# Mutating a minibinder against an Oscillospiraceae AP endonuclease

The target is an AP endonuclease from Oscillospiraceae, possibly a single domain of it.

Target sequence: MSKITIKDTELDLDIYDADENERVQTAINKAKDALTGTGGQSTAGNIRDACHAVFECFNTIFGEGTDRKIFGDKCNLRDAMQAVFQLCNAVQGQRAEFEAETQQFMQKYSPNRATRRAKTEKK

Starting binder: MNFKLSTEETREKKEEIKKRSDFVLKVLDGEVPPPDGEGPKFTLNERILWVIKFTKEVLQLFLQ

This is the structural model for those sequences.
């Protein structure tokens, strides 16, 4: 069970659960499409459209009503962006945990793996 | 065991996301110009459009 915090709201996310991972990918793709279409309106319209793309992203991942928990009644671009960056950080944290576990298993069999890995990954 | 090296790699990604977040907030608040902005094109709408574009790039880069 993996808890993440978005602004002042605690949520559950496990990107290695198949259903949760699929919701994240669906949410990201929808948000990217919505944000791509933003920019053809008034300043307030652009803010509203971008916020709604972010609200929908969180609702797709965590369930209907999540946007109200995180953002209240406000449609604030700064708040929406902070939430997106916090989501990115949380997902990267789960990836780091999984990568560390996998690398531990692989390094059991190769004492020089770190040196070889660095050489291979260097450009 | 060198799980620290794998964790450090992902910590570097998290630090980059935080640096990009801090920069985006400064652009939105008008403290610094957008990187793609030139001259006196630092209107509120221009900052908002840049911030929206940058948020899409963060989603593409870090959550895909």
């Amino acid at each position: 069970m993996s808890k993440i915090t978005i602004k002042d709201t605690e949520l559950d996310l496990d990107i290695y659960d198949a259903d949760e991972n699929e919701r994240v990918q669906t949410a990201i793709n929808k948000a990217k499409d919505a944000l791509t279409g933003t920019g053809g309106q008034s300043t307030a319209g652009n803010i509203r459209d971008a916020c709604h793309a972010v609200f929908e992203c969180f609702n797709t991942i965590f369930g209907e009503g999540t946007d109200r928990k995180i953002f209240g009644d406000k449609c604030n671009l700064r708040d929406a962006m902070q939430a997106v960056f916090q989501l990115c950080n949380a997902v990267q944290g789960q990836r780091a945990e999984f990568e560390a576990e996998t690398q531990q298993f692989m390094q059991k069999y190769s004492p020089n793996r770190a040196t070889r890995r660095a050489k291979t990954e260097k450009k | 065991m060198n799980f620290k090296l794998s964790t450090e790699e992902t910590r570097e990604k998290k630090e980059e996301i935080k640096k990009r977040s801090d920069f985006v907030l400064k652009v939105l608040d008008g403290e610094v110009p957008p990187p793609d902005g030139e001259g006196p094109k630092f209107t509120l709408n221009e900052r908002i459009l840049w911030v929206i574009k940058f948020t899409k790039e963060v989603l593409q880069l870090f959550l895909q």

All structures and binding changes here are computed predictions, not measurements.

## Step 1: K13Q+Q60W

Problem: Would K13Q+Q60W strengthen the binder's modelled grip on the target?

Solution: No, predicted binding stays roughly where it was, so the starting design remains the parent, the best design so far. Binder position 13 only grazes target Q92 with either side chain. At binder position 60, tryptophan lies against target K32 just as glutamine does, and its large ring finds no new partner.

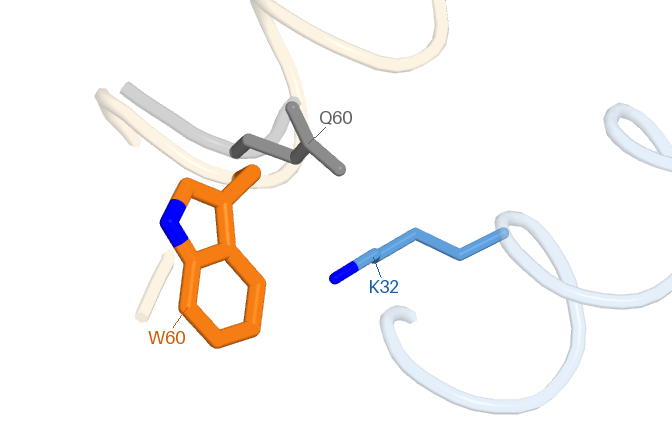
Q60W beside target K32, with the old side chain in gray, the new one in orange and target residues in blue. In every panel, a dashed line is a polar contact in that particular model; the description keeps to bonds found in a majority of the models.

## Step 2: L61I

Problem: Does L61I improve modelled complementarity with the target?

Solution: Yes, predicted binding improves, and this becomes the parent. Neither side chain at this position in the binder's second helix keeps contact with the target, so the effect is probably indirect. Elsewhere, binder S6 gains a hydrogen bond to target E99 and binder T55 meets target L35, while binder L59 leaves target V84.

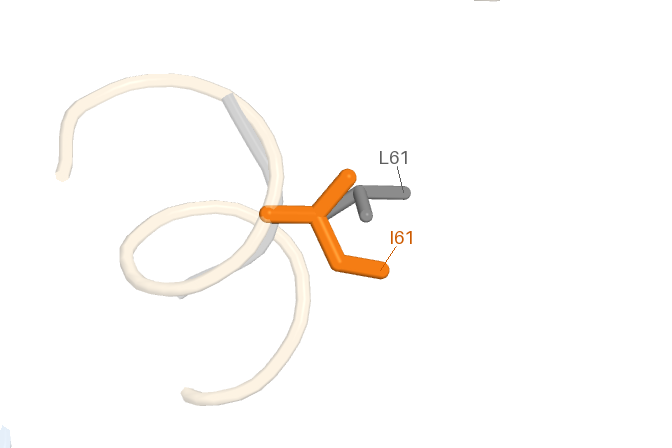
L61I, with no target residue near enough to draw.

## Step 3: L63Q

Problem: What does L63Q do to predicted affinity?

Solution: It lowers it, and the parent stays. Binder L63, just past the second helix, nestles against target I28, L87, C88 and V91, and its backbone hydrogen-bonds to target Q25. The variant cannot be placed reliably, so its contacts are unknown. A polar amide plausibly suits this greasy patch less well than leucine.

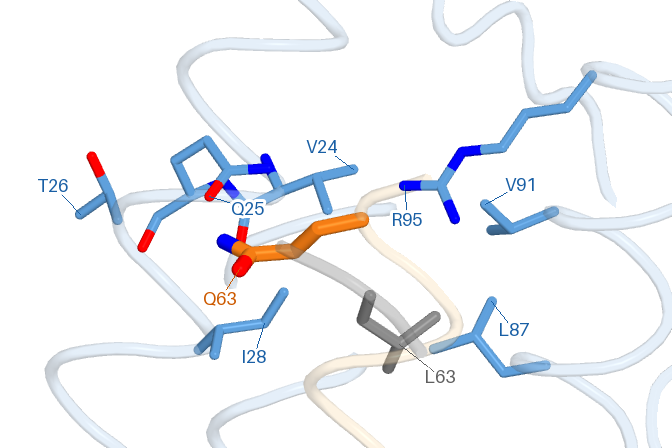
L63Q laid onto the parent's pose, with target Q25, I28, L87 and V91 among the residues drawn.

## Step 4: F62A

Problem: Does F62A strengthen or weaken the modelled complex?

Solution: It strengthens the predicted complex and is carried forward. Binder F62 rests on target C88, and alanine keeps that contact without the ring. Binder L25 and T55 now reach target F85, although some hydrogen bonds are lost. Removing bulk may let the helices settle more closely around that aromatic side chain.

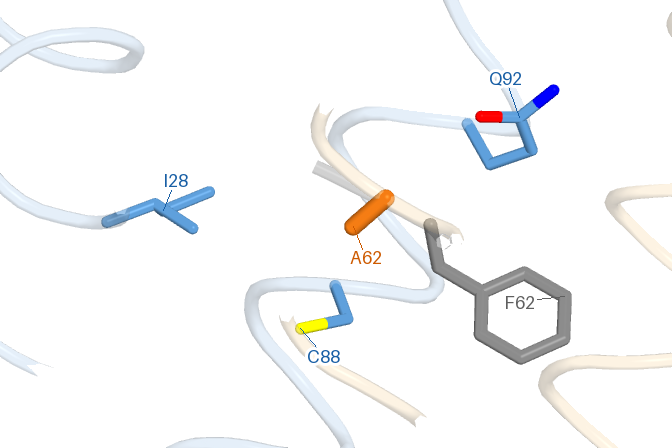
F62A with target I28, C88 and Q92.

## Step 5: Q64T

Problem: For Q64T, which way does predicted binding move?

Solution: Downward: it deteriorates, and the parent is kept. The binder's terminal Q64 makes a backbone hydrogen bond to target R95, whereas threonine only brushes that arginine. The branched side chain may shift the chain end, though a later parent does without this bond, so its loss is an uncertain explanation.

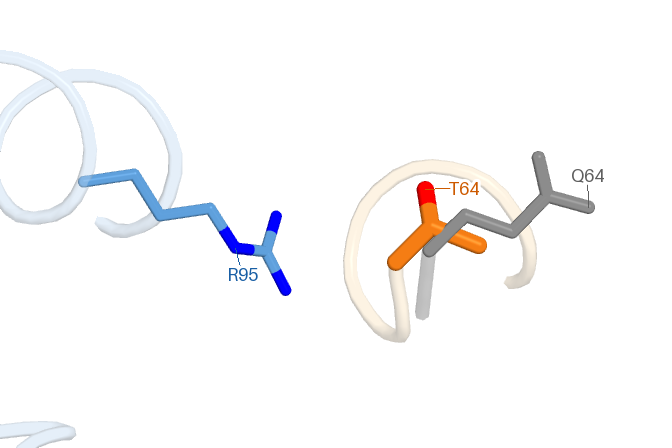
Q64T beside target R95.

## Step 6: K56A+L59M

Problem: Would K56A+L59M tighten the modelled grip?

Solution: Yes, predicted binding strengthens, and both mutations enter the parent. In the binder's second helix, L59 touches target I28, A31 and K32. Flexible methionine keeps these and extends to target V84 and C88, bridging target helices. Binder position 56 trades target L35 and T36 for K32, and sheds a positive charge near that lysine. Either mutation could account for the gain.

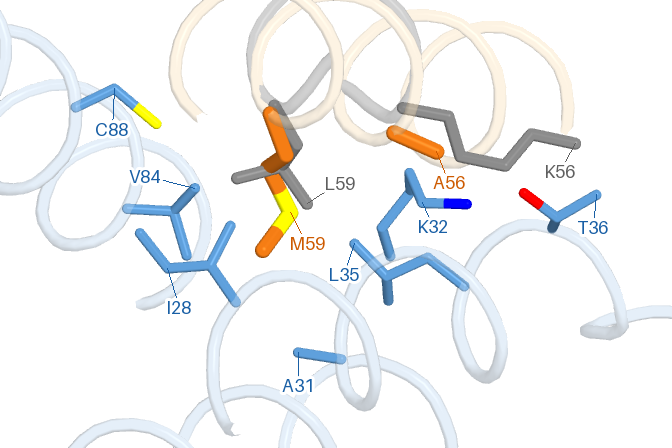
K56A+L59M with target I28, A31, K32, L35, T36, V84 and C88.

## Step 7: T7L+T10M

Problem: Does T7L+T10M improve the modelled fit at the interface?

Solution: Yes, predicted binding improves, making this the parent. Both sites lie early in the binder's first helix. L7 adds target A96 to threonine's contacts with E99, A100 and Q103. Binder M10 keeps the backbone hydrogen bond to target Q92 and the packing against R95, A96 and E99. More nonpolar surface over the target's alanines may help, as may replacing threonines with better helix formers, but the mutations are not separated here.

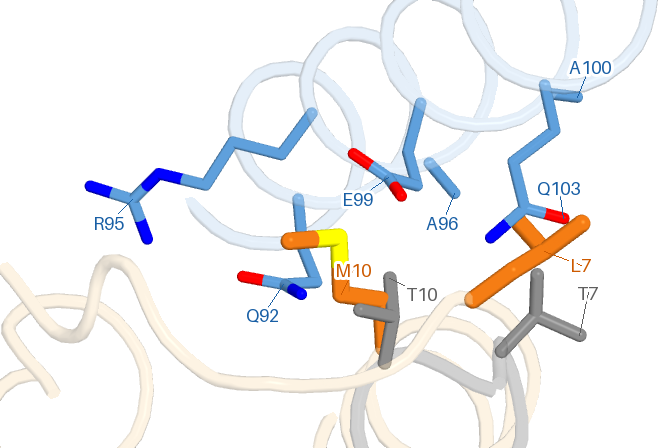
T7L+T10M with target Q92, R95, A96, E99, A100 and Q103.

## Step 8: K14L

Problem: How does K14L affect predicted affinity?

Solution: It leaves it about unchanged, and the parent stands. Binder K14, in the first helix, lies along target N89, Q92 and G93 and hydrogen-bonds to N89. Leucine covers the same residues without that bond, suggesting that lysine's hydrocarbon stem supplies much of what this site uses.

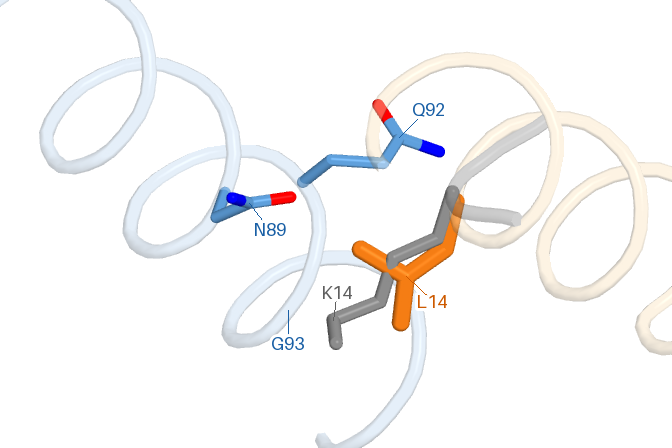
K14L with target N89, Q92 and G93.

## Step 9: S21K

Problem: Does S21K make the modelled complex stronger or weaker?

Solution: It is predicted to be much weaker, so S21 stays. This small residue in the binder's first helix sits against target F85. Lysine still touches the ring, but binder L25 loses its contact with it. A long, charged side chain probably crowds this nonpolar spot and is costly to bury.

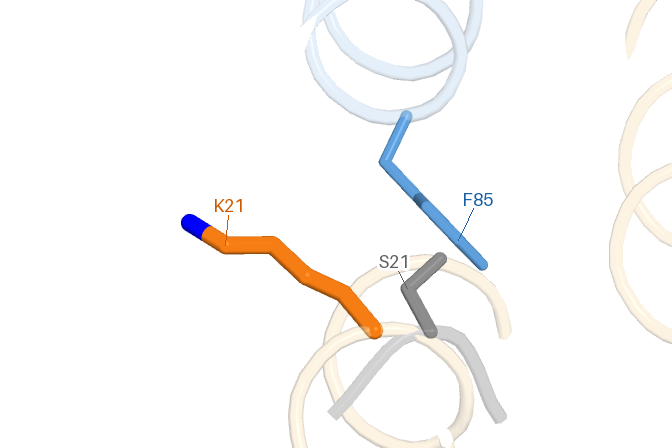
S21K against target F85.

## Step 10: M59F

Problem: In which direction does M59F shift predicted binding?

Solution: Sharply downward, and the parent keeps M59. Phenylalanine retains methionine's contacts with target I28, A31, K32, V84 and C88 and adds L35 and C57. However, the backbone hydrogen bonds from binder M10 to target Q92 and from binder A62 to target R95 disappear. The rigid ring may wedge the partners out of alignment where slimmer leucine and methionine fit.

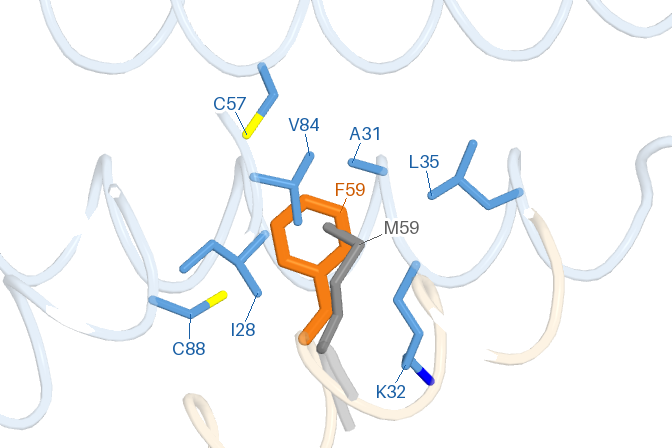
M59F among target I28, A31, K32, L35, C57, V84 and C88.

## Step 11: L7A

Problem: Would L7A strengthen the binder's modelled hold?

Solution: No, predicted binding stays about level, and L7 is retained. Leucine spans target A96, E99, A100 and Q103, while alanine reaches only E99. Leucine's extra packing therefore seems dispensable in this parent.

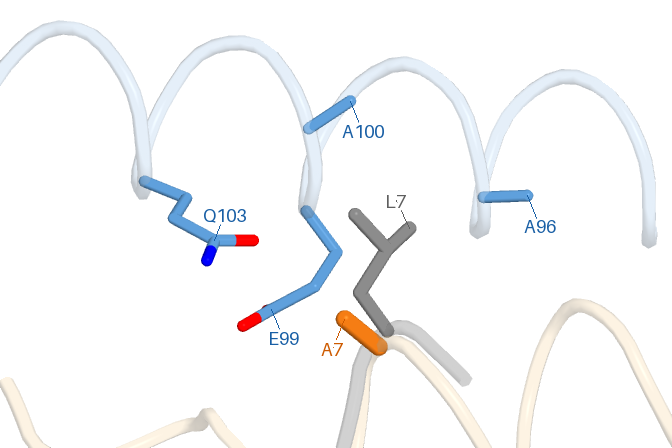
L7A with target A96, E99, A100 and Q103.

## Step 12: F3G+M10A+E16M

Problem: Does F3G+M10A+E16M improve modelled complementarity?

Solution: Yes, predicted binding improves, and these first-helix mutations all pass into the parent. Binder A10 keeps the backbone hydrogen bond to target Q92 and the contact with A96, but gives up R95 and E99. Binder K13 no longer sits close to target R95, which may ease repulsion between positive charges. Binder G3 skims target Q103, where F3 has no lasting contact, and position 16 stays clear of the target. No single mutation can be credited.

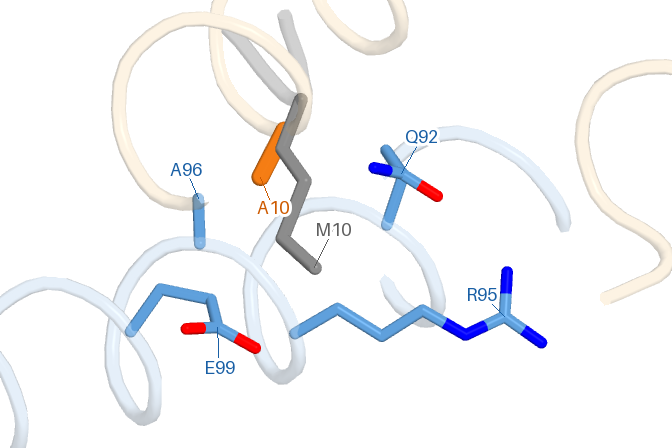
M10A with target Q92, R95, A96 and E99.

## Step 13: L7T

Problem: What happens to predicted affinity with L7T?

Solution: It falls, so the parent is unchanged. Binder L7 lies against target E99, A100 and Q103. Threonine keeps A100 and hydrogen-bonds to the backbone of E99, but loses Q103. Since alanine is tolerated in an earlier parent, threonine's polarity or weaker helix preference may matter more than its size.

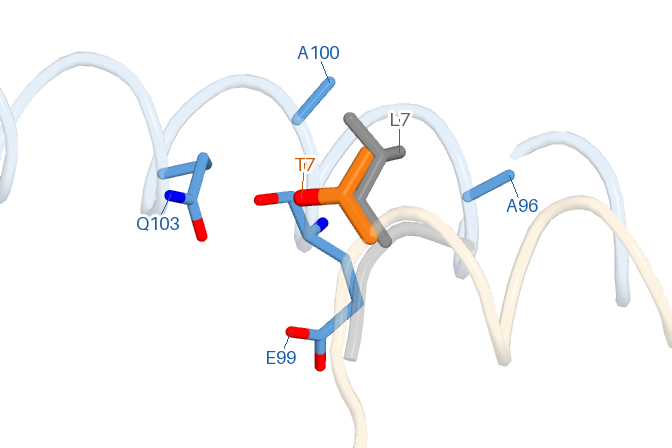
L7T with target A96, E99, A100 and Q103.

## Step 14: K14L+I52L

Problem: Does K14L+I52L strengthen or weaken the modelled complex?

Solution: It does neither in the prediction, and the parent stays. Binder L14 adds target N89 to lysine's contacts with Q92 and G93. In the binder's second helix, position 52 keeps target L35, T38 and A50 while exchanging L77 for M81. With K14L roughly neutral in step 8, this largely nonpolar pocket seems to accept either isomer.

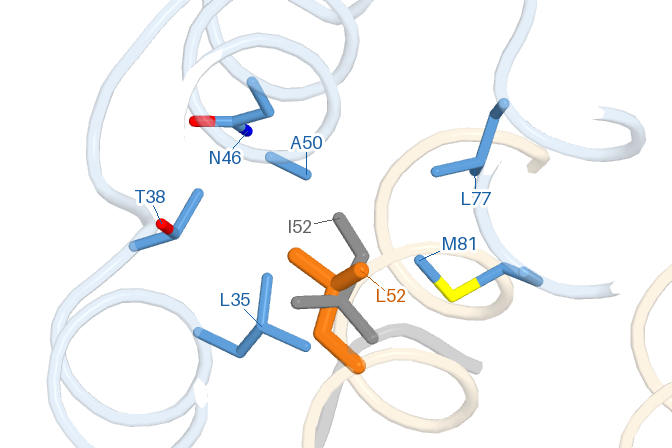
I52L with target L35, T38, N46, A50, L77 and M81.

## Step 15: I48E

Problem: For I48E, what is the direction of any predicted binding change?

Solution: Downward, and I48 is kept. This residue, early in the binder's second helix, touches target N46 and L77. Glutamate contacts T43 and L77 instead, placing a charge against a hydrophobic side chain. Binder L44 and N45 also lose target T43, and binder N45 loses its hydrogen bond to the target's Q41 backbone. The charge probably unsettles this end of the interface.

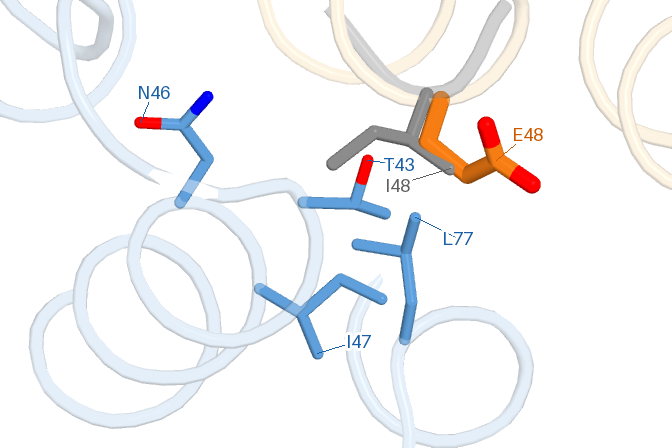
I48E with target T43, N46, I47 and L77.

## Step 16: L7M

Problem: Would L7M give a firmer modelled grip?

Solution: No, the predicted grip weakens, and the parent keeps L7. Methionine meets the same target residues as leucine: E99, A100 and Q103. Binder K4 even gains a backbone hydrogen bond to target Q103. The contacts do not explain the decline.

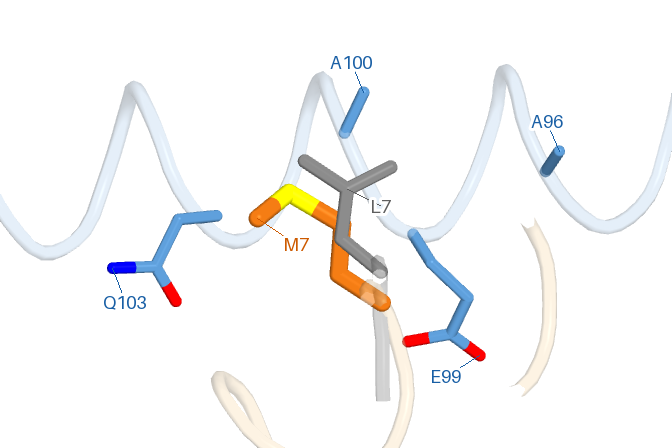
L7M with target A96, E99, A100 and Q103.

## Step 17: V24A

Problem: Does V24A improve the modelled fit to the target?

Solution: No, predicted binding is essentially unchanged, and V24 remains. Valine and alanine both touch target F85 from the binder's first helix, so a small nonpolar side chain appears sufficient here.

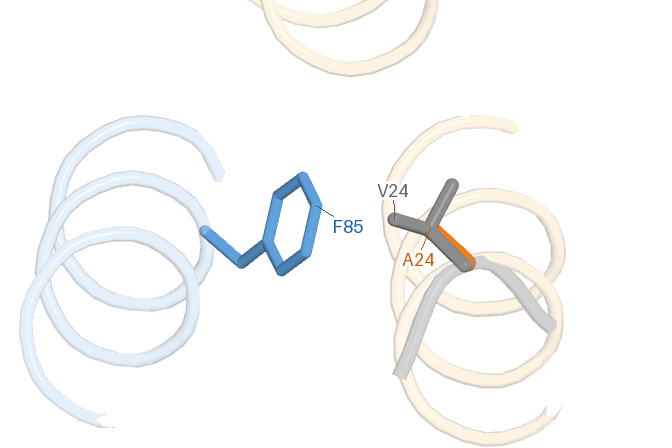
V24A against target F85.

## Step 18: W50A

Problem: What does W50A do to predicted affinity?

Solution: It lowers it, and the parent is kept. Neither residue at binder position 50 holds a contact with the target. Further along the second helix, binder A56 loses target K32 and binder M59 loses target C88, though other contacts form. Tryptophan may support the binder's own fold, but the contacts cannot establish that.

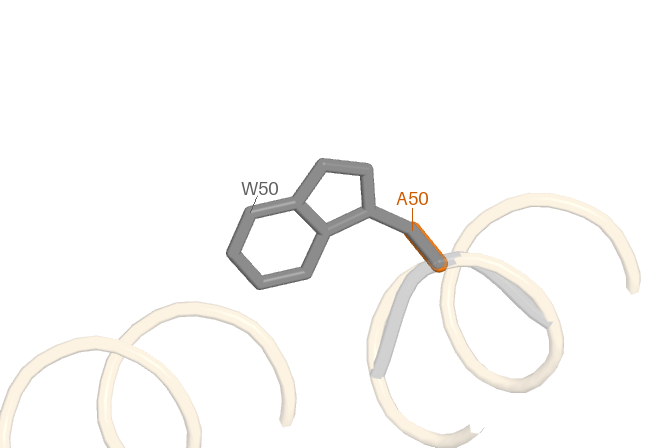
W50A, with no target residue near enough to draw.

## The resulting design

The best design comes from step 12 and carries F3G+T7L+T10A+E16M+K56A+L59M+L61I+F62A relative to the start. It is predicted to bind far better than the starting binder, with a confidently modelled interface.

Final binder: MNGKLSLEEAREKKEMIKKRSDFVLKVLDGEVPPPDGEGPKFTLNERILWVIKFTAEVMQIALQ

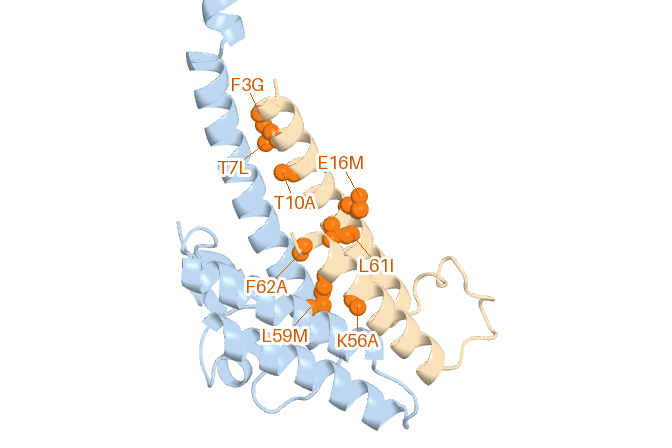
The whole final complex, with the target in pale blue, the binder in pale orange and side chains that differ from the start as orange spheres.

## What this target wants from a binder

The predictions favor two helices presenting mostly nonpolar side chains. Binder S21, V24, L25, T55 and V58 surround target F85, with small serine preferred to lysine at 21 and alanine sufficient at 24. Binder I48 and isoleucine or leucine at 52 cover the region around target L35, A50 and L77. Flexible M59 spans target I28 to C88, alanine beats phenylalanine at binder position 62, and leucine beats glutamine at 63.

Polar contacts border this core, although their value is untested: binder D29 forms a salt bridge with target R78, and binder N45 hydrogen-bonds to target N46 and the Q41 backbone. Near target E99 and A100, binder position 7 favors leucine, with alanine comparable in an earlier parent. Binder position 14 accepts lysine or leucine.

The predictions argue most strongly against lysine at binder position 21 and phenylalanine at 59. They also disfavor glutamate at 48, threonine or methionine at 7, and threonine at 64. Binder W50 and I61 are worth keeping even though neither makes steady contact with the target.